# Side-chain choices in a minibinder against an integron gene cassette protein

The target is a bacterial integron gene cassette protein.

Target sequence: MHPPARYTLTEVEWDVMVAAMHTELIEIAKQRRIVTYSELALMLPVYIHPGSYTFTRLLSRVCGDAERAGEGLLCALVVSKATGIPGGGYFTGIAERGCVEDDPIDCWRADVERVFARWEGQ

Starting minibinder: SRRRRIRELIRRLRRKIRQMAVVIRDIRTAIDDDGDEDRIEELLDILERLFRQFIRILEELIDVIDDDD

Predicted starting complex, target first:
């Protein structure tokens, strides 16, 4: 049983959580793994409910920073347990990035492969 | 299984060590930057919480190893 979920972070805790999530997602990328939102939430120093606005903002921040740094779109590796694919916010982002595939899932799979390729052999 | 549980607990211990190491680096950076004492104190509080979590996981691992299931 995990500790009770929190829904907010202090500014210092936020900085720590950004660094921790980034580190974990890069390790996941190197292992060519996919994880659920719940699994990722349990890997972090503070347990923030994975369905919360705070967790969504945290993942978005880490993912945006990583993409701008040439590290790949790390949020592609995080999926819903129920569906096995990312949540709707991810697919809104794909549309904004100009996904040209008939099925947005194919764009997501390409994003995953680009992340795995970025960290291959590292 | 018992072996799987042990491996899981070891993974969690290693993760806590990584998290503590990052916080220690952040403390050193804050000190080097003539840092805000409030920020340093909060980072130390976070480090203490991580250490307590590490100890709890370690104690659980010892219990699993000592269990005769």
């Amino acid at each position: 049983m995990h500790p009770p979920a929190r829904y907010t972070l202090t500014e210092v805790e936020w900085d720590v959580m950004v660094a921790a999530m980034h580190t974990e997602l890069i390790e996941i990328a190197k292992q060519r793994r996919i994880v659920t939102y719940s699994e990722l939430a349990l890997m972090l120093p503070v347990y923030i409910h994975p369905g919360s606005y705070t967790f969504t903002r945290l993942l978005s921040r880490v993912c945006g920073d990583a993409e701008r740094a040439g590290e790949g779109l790390l949020c592609a590796l995080v999926v819903s347990k129920a569906t096995g694919i990312p949540g709707g916010g991810y697919f809104t982002g794909i549309a904004e990035r100009g996904c040209v595939e008939d099925d947005p899932i194919d764009c997501w799979r390409a994003d995953v492969e680009r992340v795995f390729a970025r960290w291959e052999g590292q | 299984s018992r072996r799987r549980r042990i491996r899981e607990l070891i993974r969690r211990l290693r993760r806590k060590i990584r998290q503590m190491a990052v916080v220690i680096r952040d403390i050193r950076t804050a000190i080097d930057d003539d840092g805000d004492e409030d920020r340093i104190e909060e980072l130390l509080d976070i480090l203490e919480r991580l250490f307590r979590q590490f100890i709890r996981i370690l104690e659980e691992l010892i219990d699993v190893i000592d269990d005769d299931d």

Every structure and every shift in binding described here is a computed prediction that has not been checked by experiment.

## 1. E42A

The binder's E42, on its second helix, hydrogen-bonds to the target's T10, rests against T10 and V12, and lies near the negative charge of E13. What happens when it is cut back to alanine?

The substitution is computed to be favorable, and this variant becomes the best design so far. A42 keeps only the contact with V12. Removing repulsion from E13 probably outweighs the lost hydrogen bond.

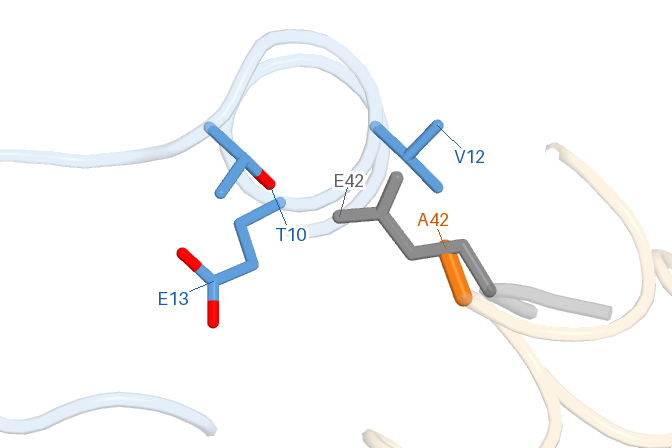
E42A beside the target's T10, V12 and E13, with the old side chain gray, the new one orange and target residues blue. Throughout, dashed lines are the polar contacts of just the one model drawn; the text counts only contacts that most of the models share.

## 2. R15N

On the binder's first helix, R15 lies against the target's E24 and M43 and forms a salt bridge with E24. How does a short, neutral asparagine compare?

It is computed to be unfavorable, so R15 stays. N15 touches and hydrogen-bonds to E24 but no longer reaches M43. Its neighbors adjust: the binder's K16 gains a hydrogen bond to the target's M43 backbone, R18 trades its E24 salt bridge for contact with E27, and Q19 moves from P45 to A20. Asparagine may be too short to hold this patch in its earlier arrangement.

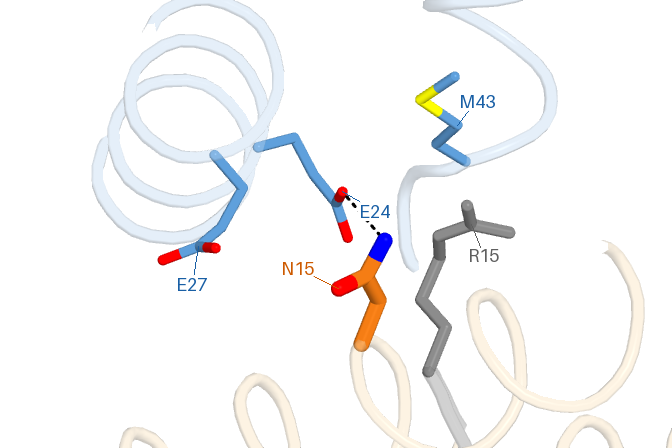
R15N with the target's E24, E27 and M43.

## 3. V22I

The binder's V22, also on the first helix, has no lasting contact with the target. What does the extra carbon of isoleucine do?

The computed effect is neutral, and valine is kept. I22 reaches the target's A19 and A20, but the binder's I46 loses contact with V16, and its Q53 loses a hydrogen bond to the P45 backbone. The gains and losses may simply cancel.

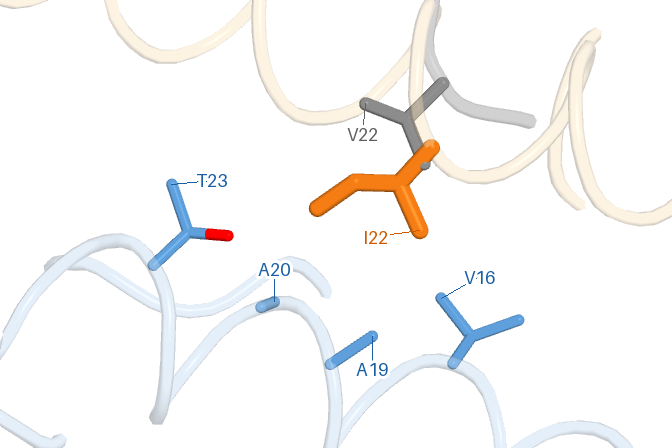
V22I with the target's V16, A19, A20 and T23.

## 4. L50I

L50, on the binder's second helix, sits against the target's P45. Does it matter where this side chain branches?

Isoleucine is computed to make little difference, and L50 remains. I50 touches the same proline, whose nonpolar ring seems to accept either isomer.

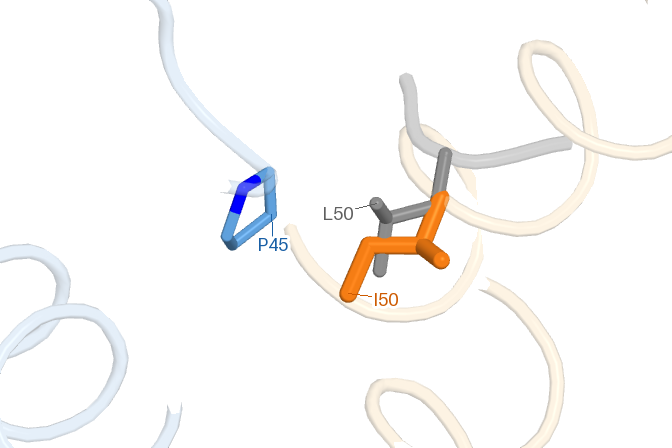
L50I next to the target's P45.

## 5. I46V

The binder's I46 extends from the second helix onto the target's V12, E13 and V16. What follows from shortening it by one carbon?

The result is computed to be strongly unfavorable, and I46 stays. The variant has no reliable placement on the target, so there are no new contacts to examine. A reasonable inference is that isoleucine's full length is needed to fill the space by the two target valines.

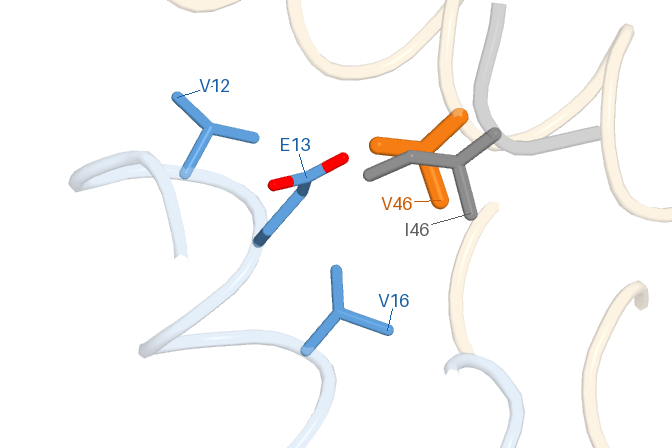
I46V with the target's V12, E13 and V16.

## 6. R15Y + L43M + Q53Y

The binder's R15 meets the target's E24 and M43, its L43 touches V12, and its Q53 hydrogen-bonds to the P45 backbone. How do two tyrosines and a methionine fare in their places?

Together they are computed to be highly unfavorable, and none is kept. The binding arrangement becomes uncertain. The rings may fit poorly where flexible polar side chains sat, or methionine may cover V12 less well, but their effects cannot be separated.

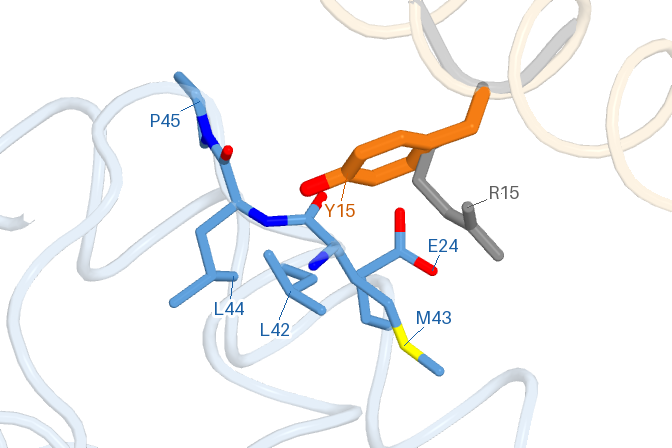
R15Y, overlaid on the earlier design's pose, with the target's E24, L42, M43, L44 and P45.

## 7. R49M

R49, on the binder's second helix, forms a salt bridge with the target's E13 while lying close to the target's positively charged R6. What comes of an uncharged methionine here?

This substitution is computed to be strongly favorable, giving a new best design so far. M49 settles against the target's P45 and V46. The salt bridge is gone, but so is the likely repulsion from R6, and a flexible nonpolar side chain suits those two loop residues. A salt bridge can apparently be worth less than the hydrophobic contact that replaces it.

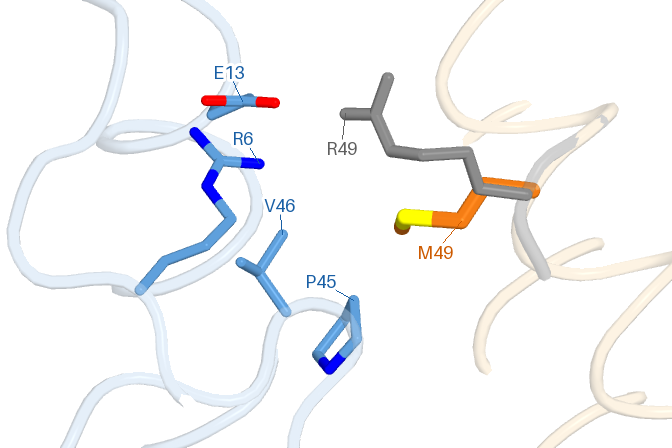
R49M with the target's R6, E13, P45 and V46.

## 8. L50I

The binder's L50 still rests on the target's P45, now with M49 beside it. How does isoleucine compare in this setting?

Once more the computed outcome is essentially unchanged, and leucine stays. I50 keeps the P45 contact, suggesting that the new neighbor creates no preference between the two shapes.

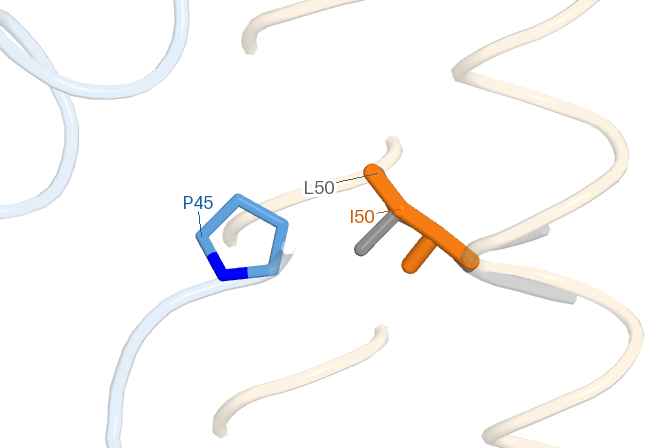
L50I beside the target's P45.

## 9. D26F + I46D + D68N

The binder's D26, on the first helix, only grazes the target's V16. Its I46 covers V12, E13 and V16, while its D68, in the tail, has no regular target contact. What is the effect of changing all three?

The combination is computed to be very unfavorable and is set aside. No dependable complex emerges. I46D is the leading suspect, since even valine was poorly tolerated there and aspartate brings a negative charge toward the target's valines and E13. The other substitutions may also contribute.

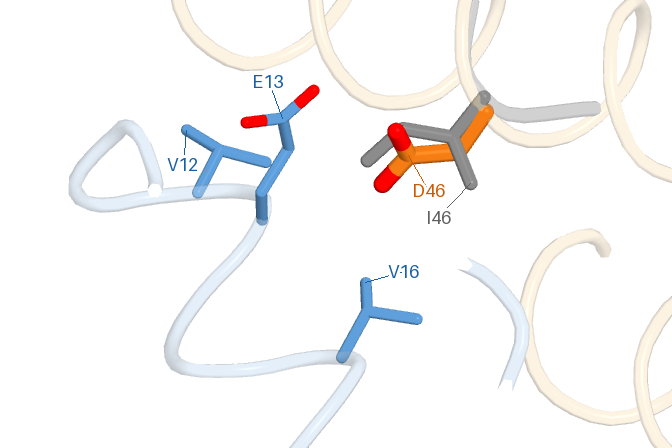
I46D, overlaid on the earlier design's pose, with the target's V12, E13 and V16.

## 10. D66N

D66, near the end of the binder's second helix, makes no sustained contact with the target. Does its charge matter?

Neutralizing it is computed to have little effect, so D66 is retained. N66 also stays clear of the target, which probably explains the indifference.

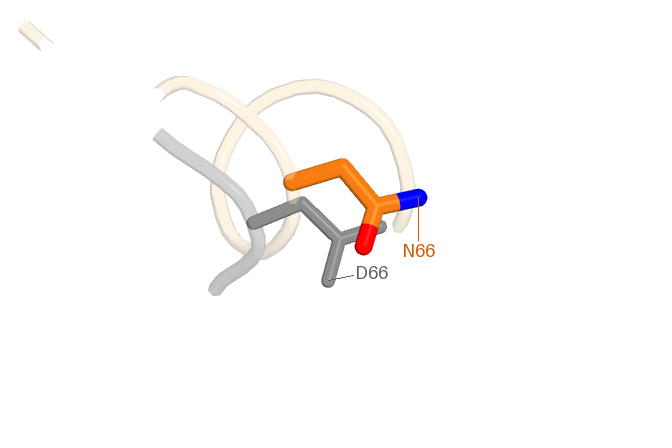
D66N, with no target residue near enough to be drawn.

## 11. R39H + L43I + E60R

Along the binder's second helix, R39 forms a salt bridge with the target's D15, L43 contacts V12, and E60 just brushes M1. How does the design respond to histidine, isoleucine and arginine at these sites?

A large unfavorable change is computed, and the best design so far stands. The variant cannot be positioned with confidence. Histidine is shorter than arginine and mostly uncharged, so it may lose the D15 pairing, while isoleucine could fit differently against V12. No one substitution can be assigned the blame.

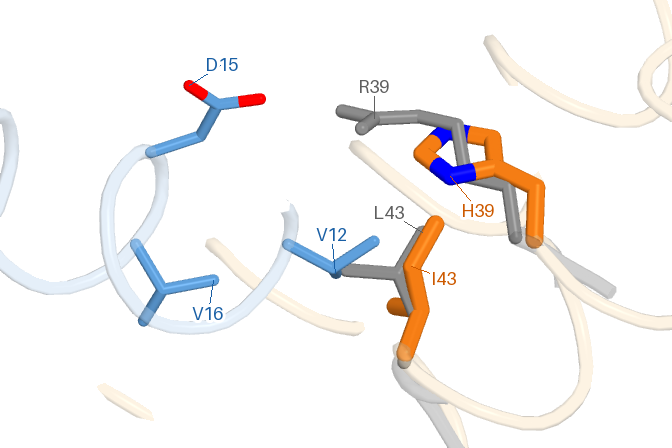
R39H + L43I, overlaid on the earlier design's pose, with the target's V12, D15 and V16.

## 12. V22I + D33R + D38R

The binder's V22 and D33 are on the first helix, its D38 is on the second, and none touches the target consistently. What happens when isoleucine at 22 is combined with two charge reversals?

The set is computed to be favorable, and all three enter the best design so far. I22 again meets the target's A19 and A20, this time with no accompanying loss of contacts. Neither new arginine engages the target, though they could act through overall charge or helix stability. V22I alone was neutral in an earlier design lacking M49, so the credit belongs to the group.

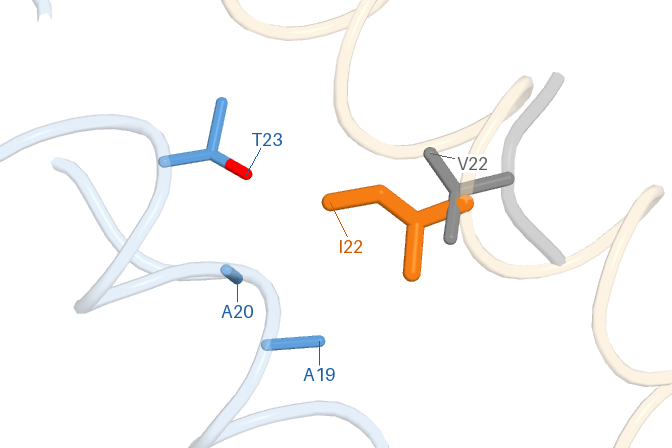
V22I with the target's A19, A20 and T23.

## 13. R56Q

R56, on the binder's second helix, has no persistent partner on the target. What does glutamine change?

The substitution is computed to be about neutral and is not carried forward. Q56 makes only glancing contact with the target's M1, apparently too little to matter.

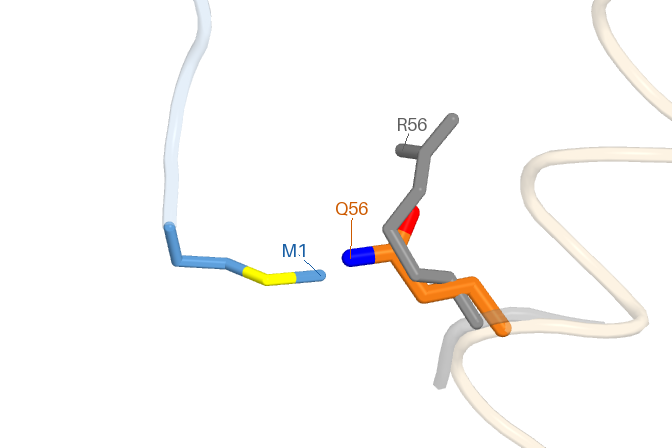
R56Q near the target's M1.

## 14. R15E

The binder's R15 still lies along the target's E24 and M43, pairing its charge with E24. What if that charge is reversed?

Glutamate is computed to be strongly unfavorable, and arginine stays. No trustworthy bound structure is obtained. The likely cause is that an attraction to E24 has become a repulsion between two carboxylates.

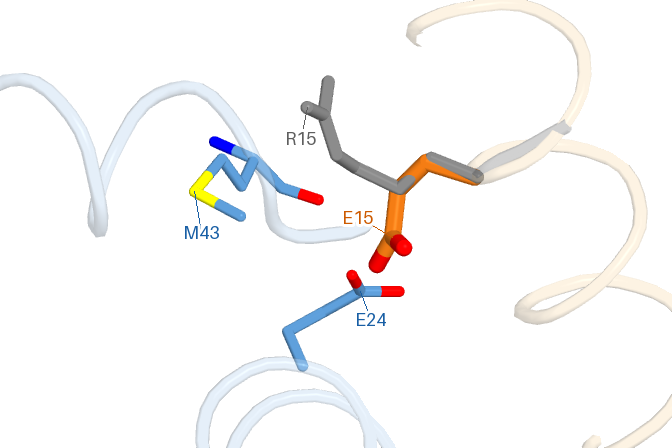
R15E, overlaid on the earlier design's pose, with the target's E24 and M43.

## 15. I22Y

The binder's I22 nestles against the target's A19 and A20. How does an aromatic side chain behave there?

The computed change is unfavorable, so I22 is kept. Y22 touches the target's T23 and leaves both alanines. Its long, rigid ring probably cannot settle onto the small nonpolar surface that isoleucine covers.

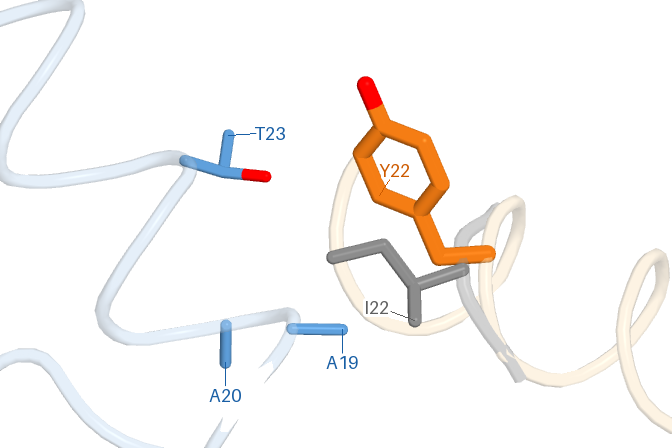
I22Y with the target's A19, A20 and T23.

## 16. R39Y + I46R + L50Y

The binder's R39 pairs with the target's D15 and touches V12, its I46 covers V12, E13 and V16, and its L50 meets P45. What do these three substitutions do to the second helix's grip?

They are computed to be markedly unfavorable, and all are dropped. The position of the binder becomes unclear. Tyrosine cannot form the D15 salt bridge, arginine brings charge and length to the valine patch, and a ring may crowd P45. Any of these could be responsible.

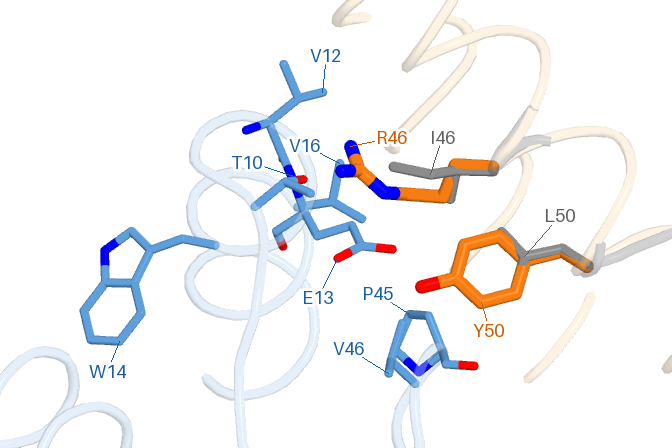
I46R + L50Y, overlaid on the earlier design's pose, with the target's T10, V12, E13, W14, V16, P45 and V46.

## 17. R15Q + A21R + L50I

The binder's R15 contacts the target's E24 and M43, with a salt bridge to E24. Its A21, on the same helix, has no stable target contact, and its L50 touches P45. How does this combination fare?

It is computed to be favorable and becomes the best design so far. Q15 gives up the salt bridge but, unlike the shorter asparagine, still reaches both E24 and M43. I50 stays on P45, R21 finds no target partner, and the binder's R11 now lies near the like charge of the target's R33.

These contacts do not explain the gain. L50I alone was neutral earlier, and the other two substitutions were not tried separately. Still, the variant suggests that position 15 can do without a positive charge if it keeps its reach.

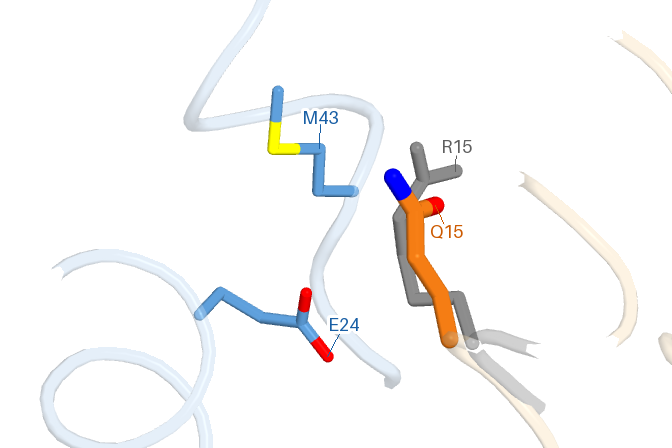
R15Q with the target's E24 and M43.

## 18. Q53W

Q53, on the binder's second helix, hydrogen-bonds to the backbone of the target's P45. What is the result of exchanging it for tryptophan?

The exchange is computed to be unfavorable, and Q53 remains. W53 lies against the target's H2 and P3, and the hydrogen bond disappears. Contact with the possibly mobile start of the target chain seems a poor substitute for a bond to the P45 loop.

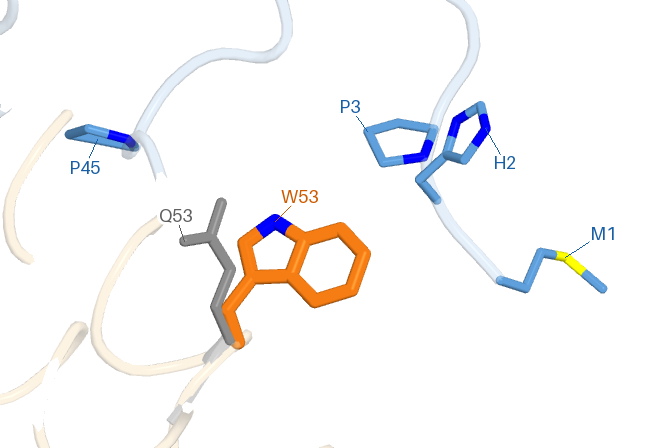
Q53W with the target's M1, H2, P3 and P45.

## 19. K16Y + R39Q + L43M

The binder's K16 hydrogen-bonds to the target's M43 backbone, its R39 forms the salt bridge with D15, and its L43 touches V12. What happens when all three are replaced?

The variant is computed to be strongly unfavorable and is not adopted. It yields no convincing bound arrangement. Losing the charge that pairs with D15 is a plausible cause, as is disturbing the backbone hydrogen bond or the fit against V12. Binder positions 39 and 43 were only ever changed alongside others, so their individual importance remains uncertain.

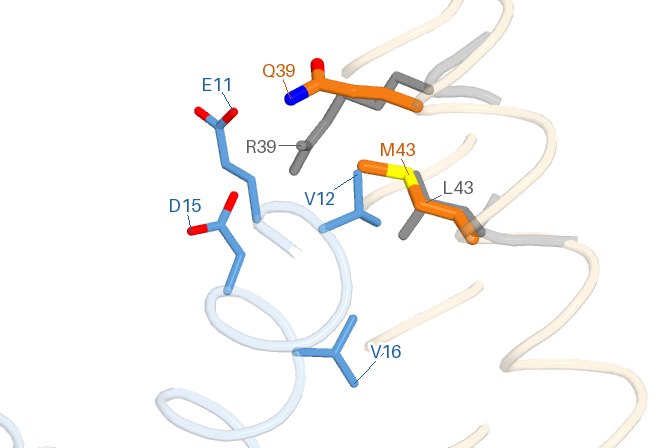
R39Q + L43M, overlaid on the earlier design's pose, with the target's E11, V12, D15 and V16.

## What this target wants from a binder

The best design overall is variant 17, which differs from the start by R15Q + A21R + V22I + D33R + D38R + E42A + R49M + L50I. It is computed to be much more favorable than the starting minibinder, with a confidently predicted interface.

Final sequence: SRRRRIRELIRRLRQKIRQMRIVIRDIRTAIDRDGDERRIEALLDILEMIFRQFIRILEELIDVIDDDD

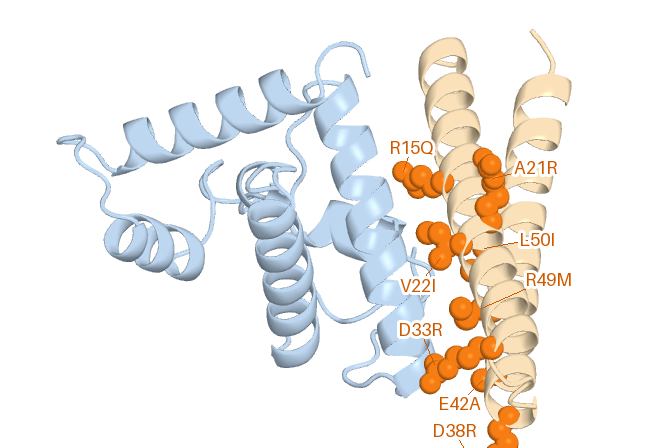
The whole final complex, with the target pale blue, the binder pale orange and side chains that differ from the start as orange spheres.

The predictions favor nonpolar side chains of well-matched size along the target's helix. The binder's A42, L43 and I46 gather around the target's V12, while its I46 and V23 cover V16. Isoleucine at 46 appears especially important, and at 22 it suits the target's A19 and A20 better than tyrosine does. Against the target's P45, the predictions favor methionine at binder position 49 and accept either leucine or isoleucine at 50.

Polar contacts surround this core in the modelled complex. The binder's R18 and R39 pair with the target's E24 and D15, its K16 and Q19 hydrogen-bond to the M43 backbone, and its Q53 does the same at P45. Position 15 appears to need a flexible polar side chain, such as glutamine or arginine, long enough to reach both E24 and M43.

The predictions argue against acidic binder residues beside the target's E13 or E24, arginine at binder position 49 near the target's R6, a shorter side chain at 46, and bulky rings at 22 or 53.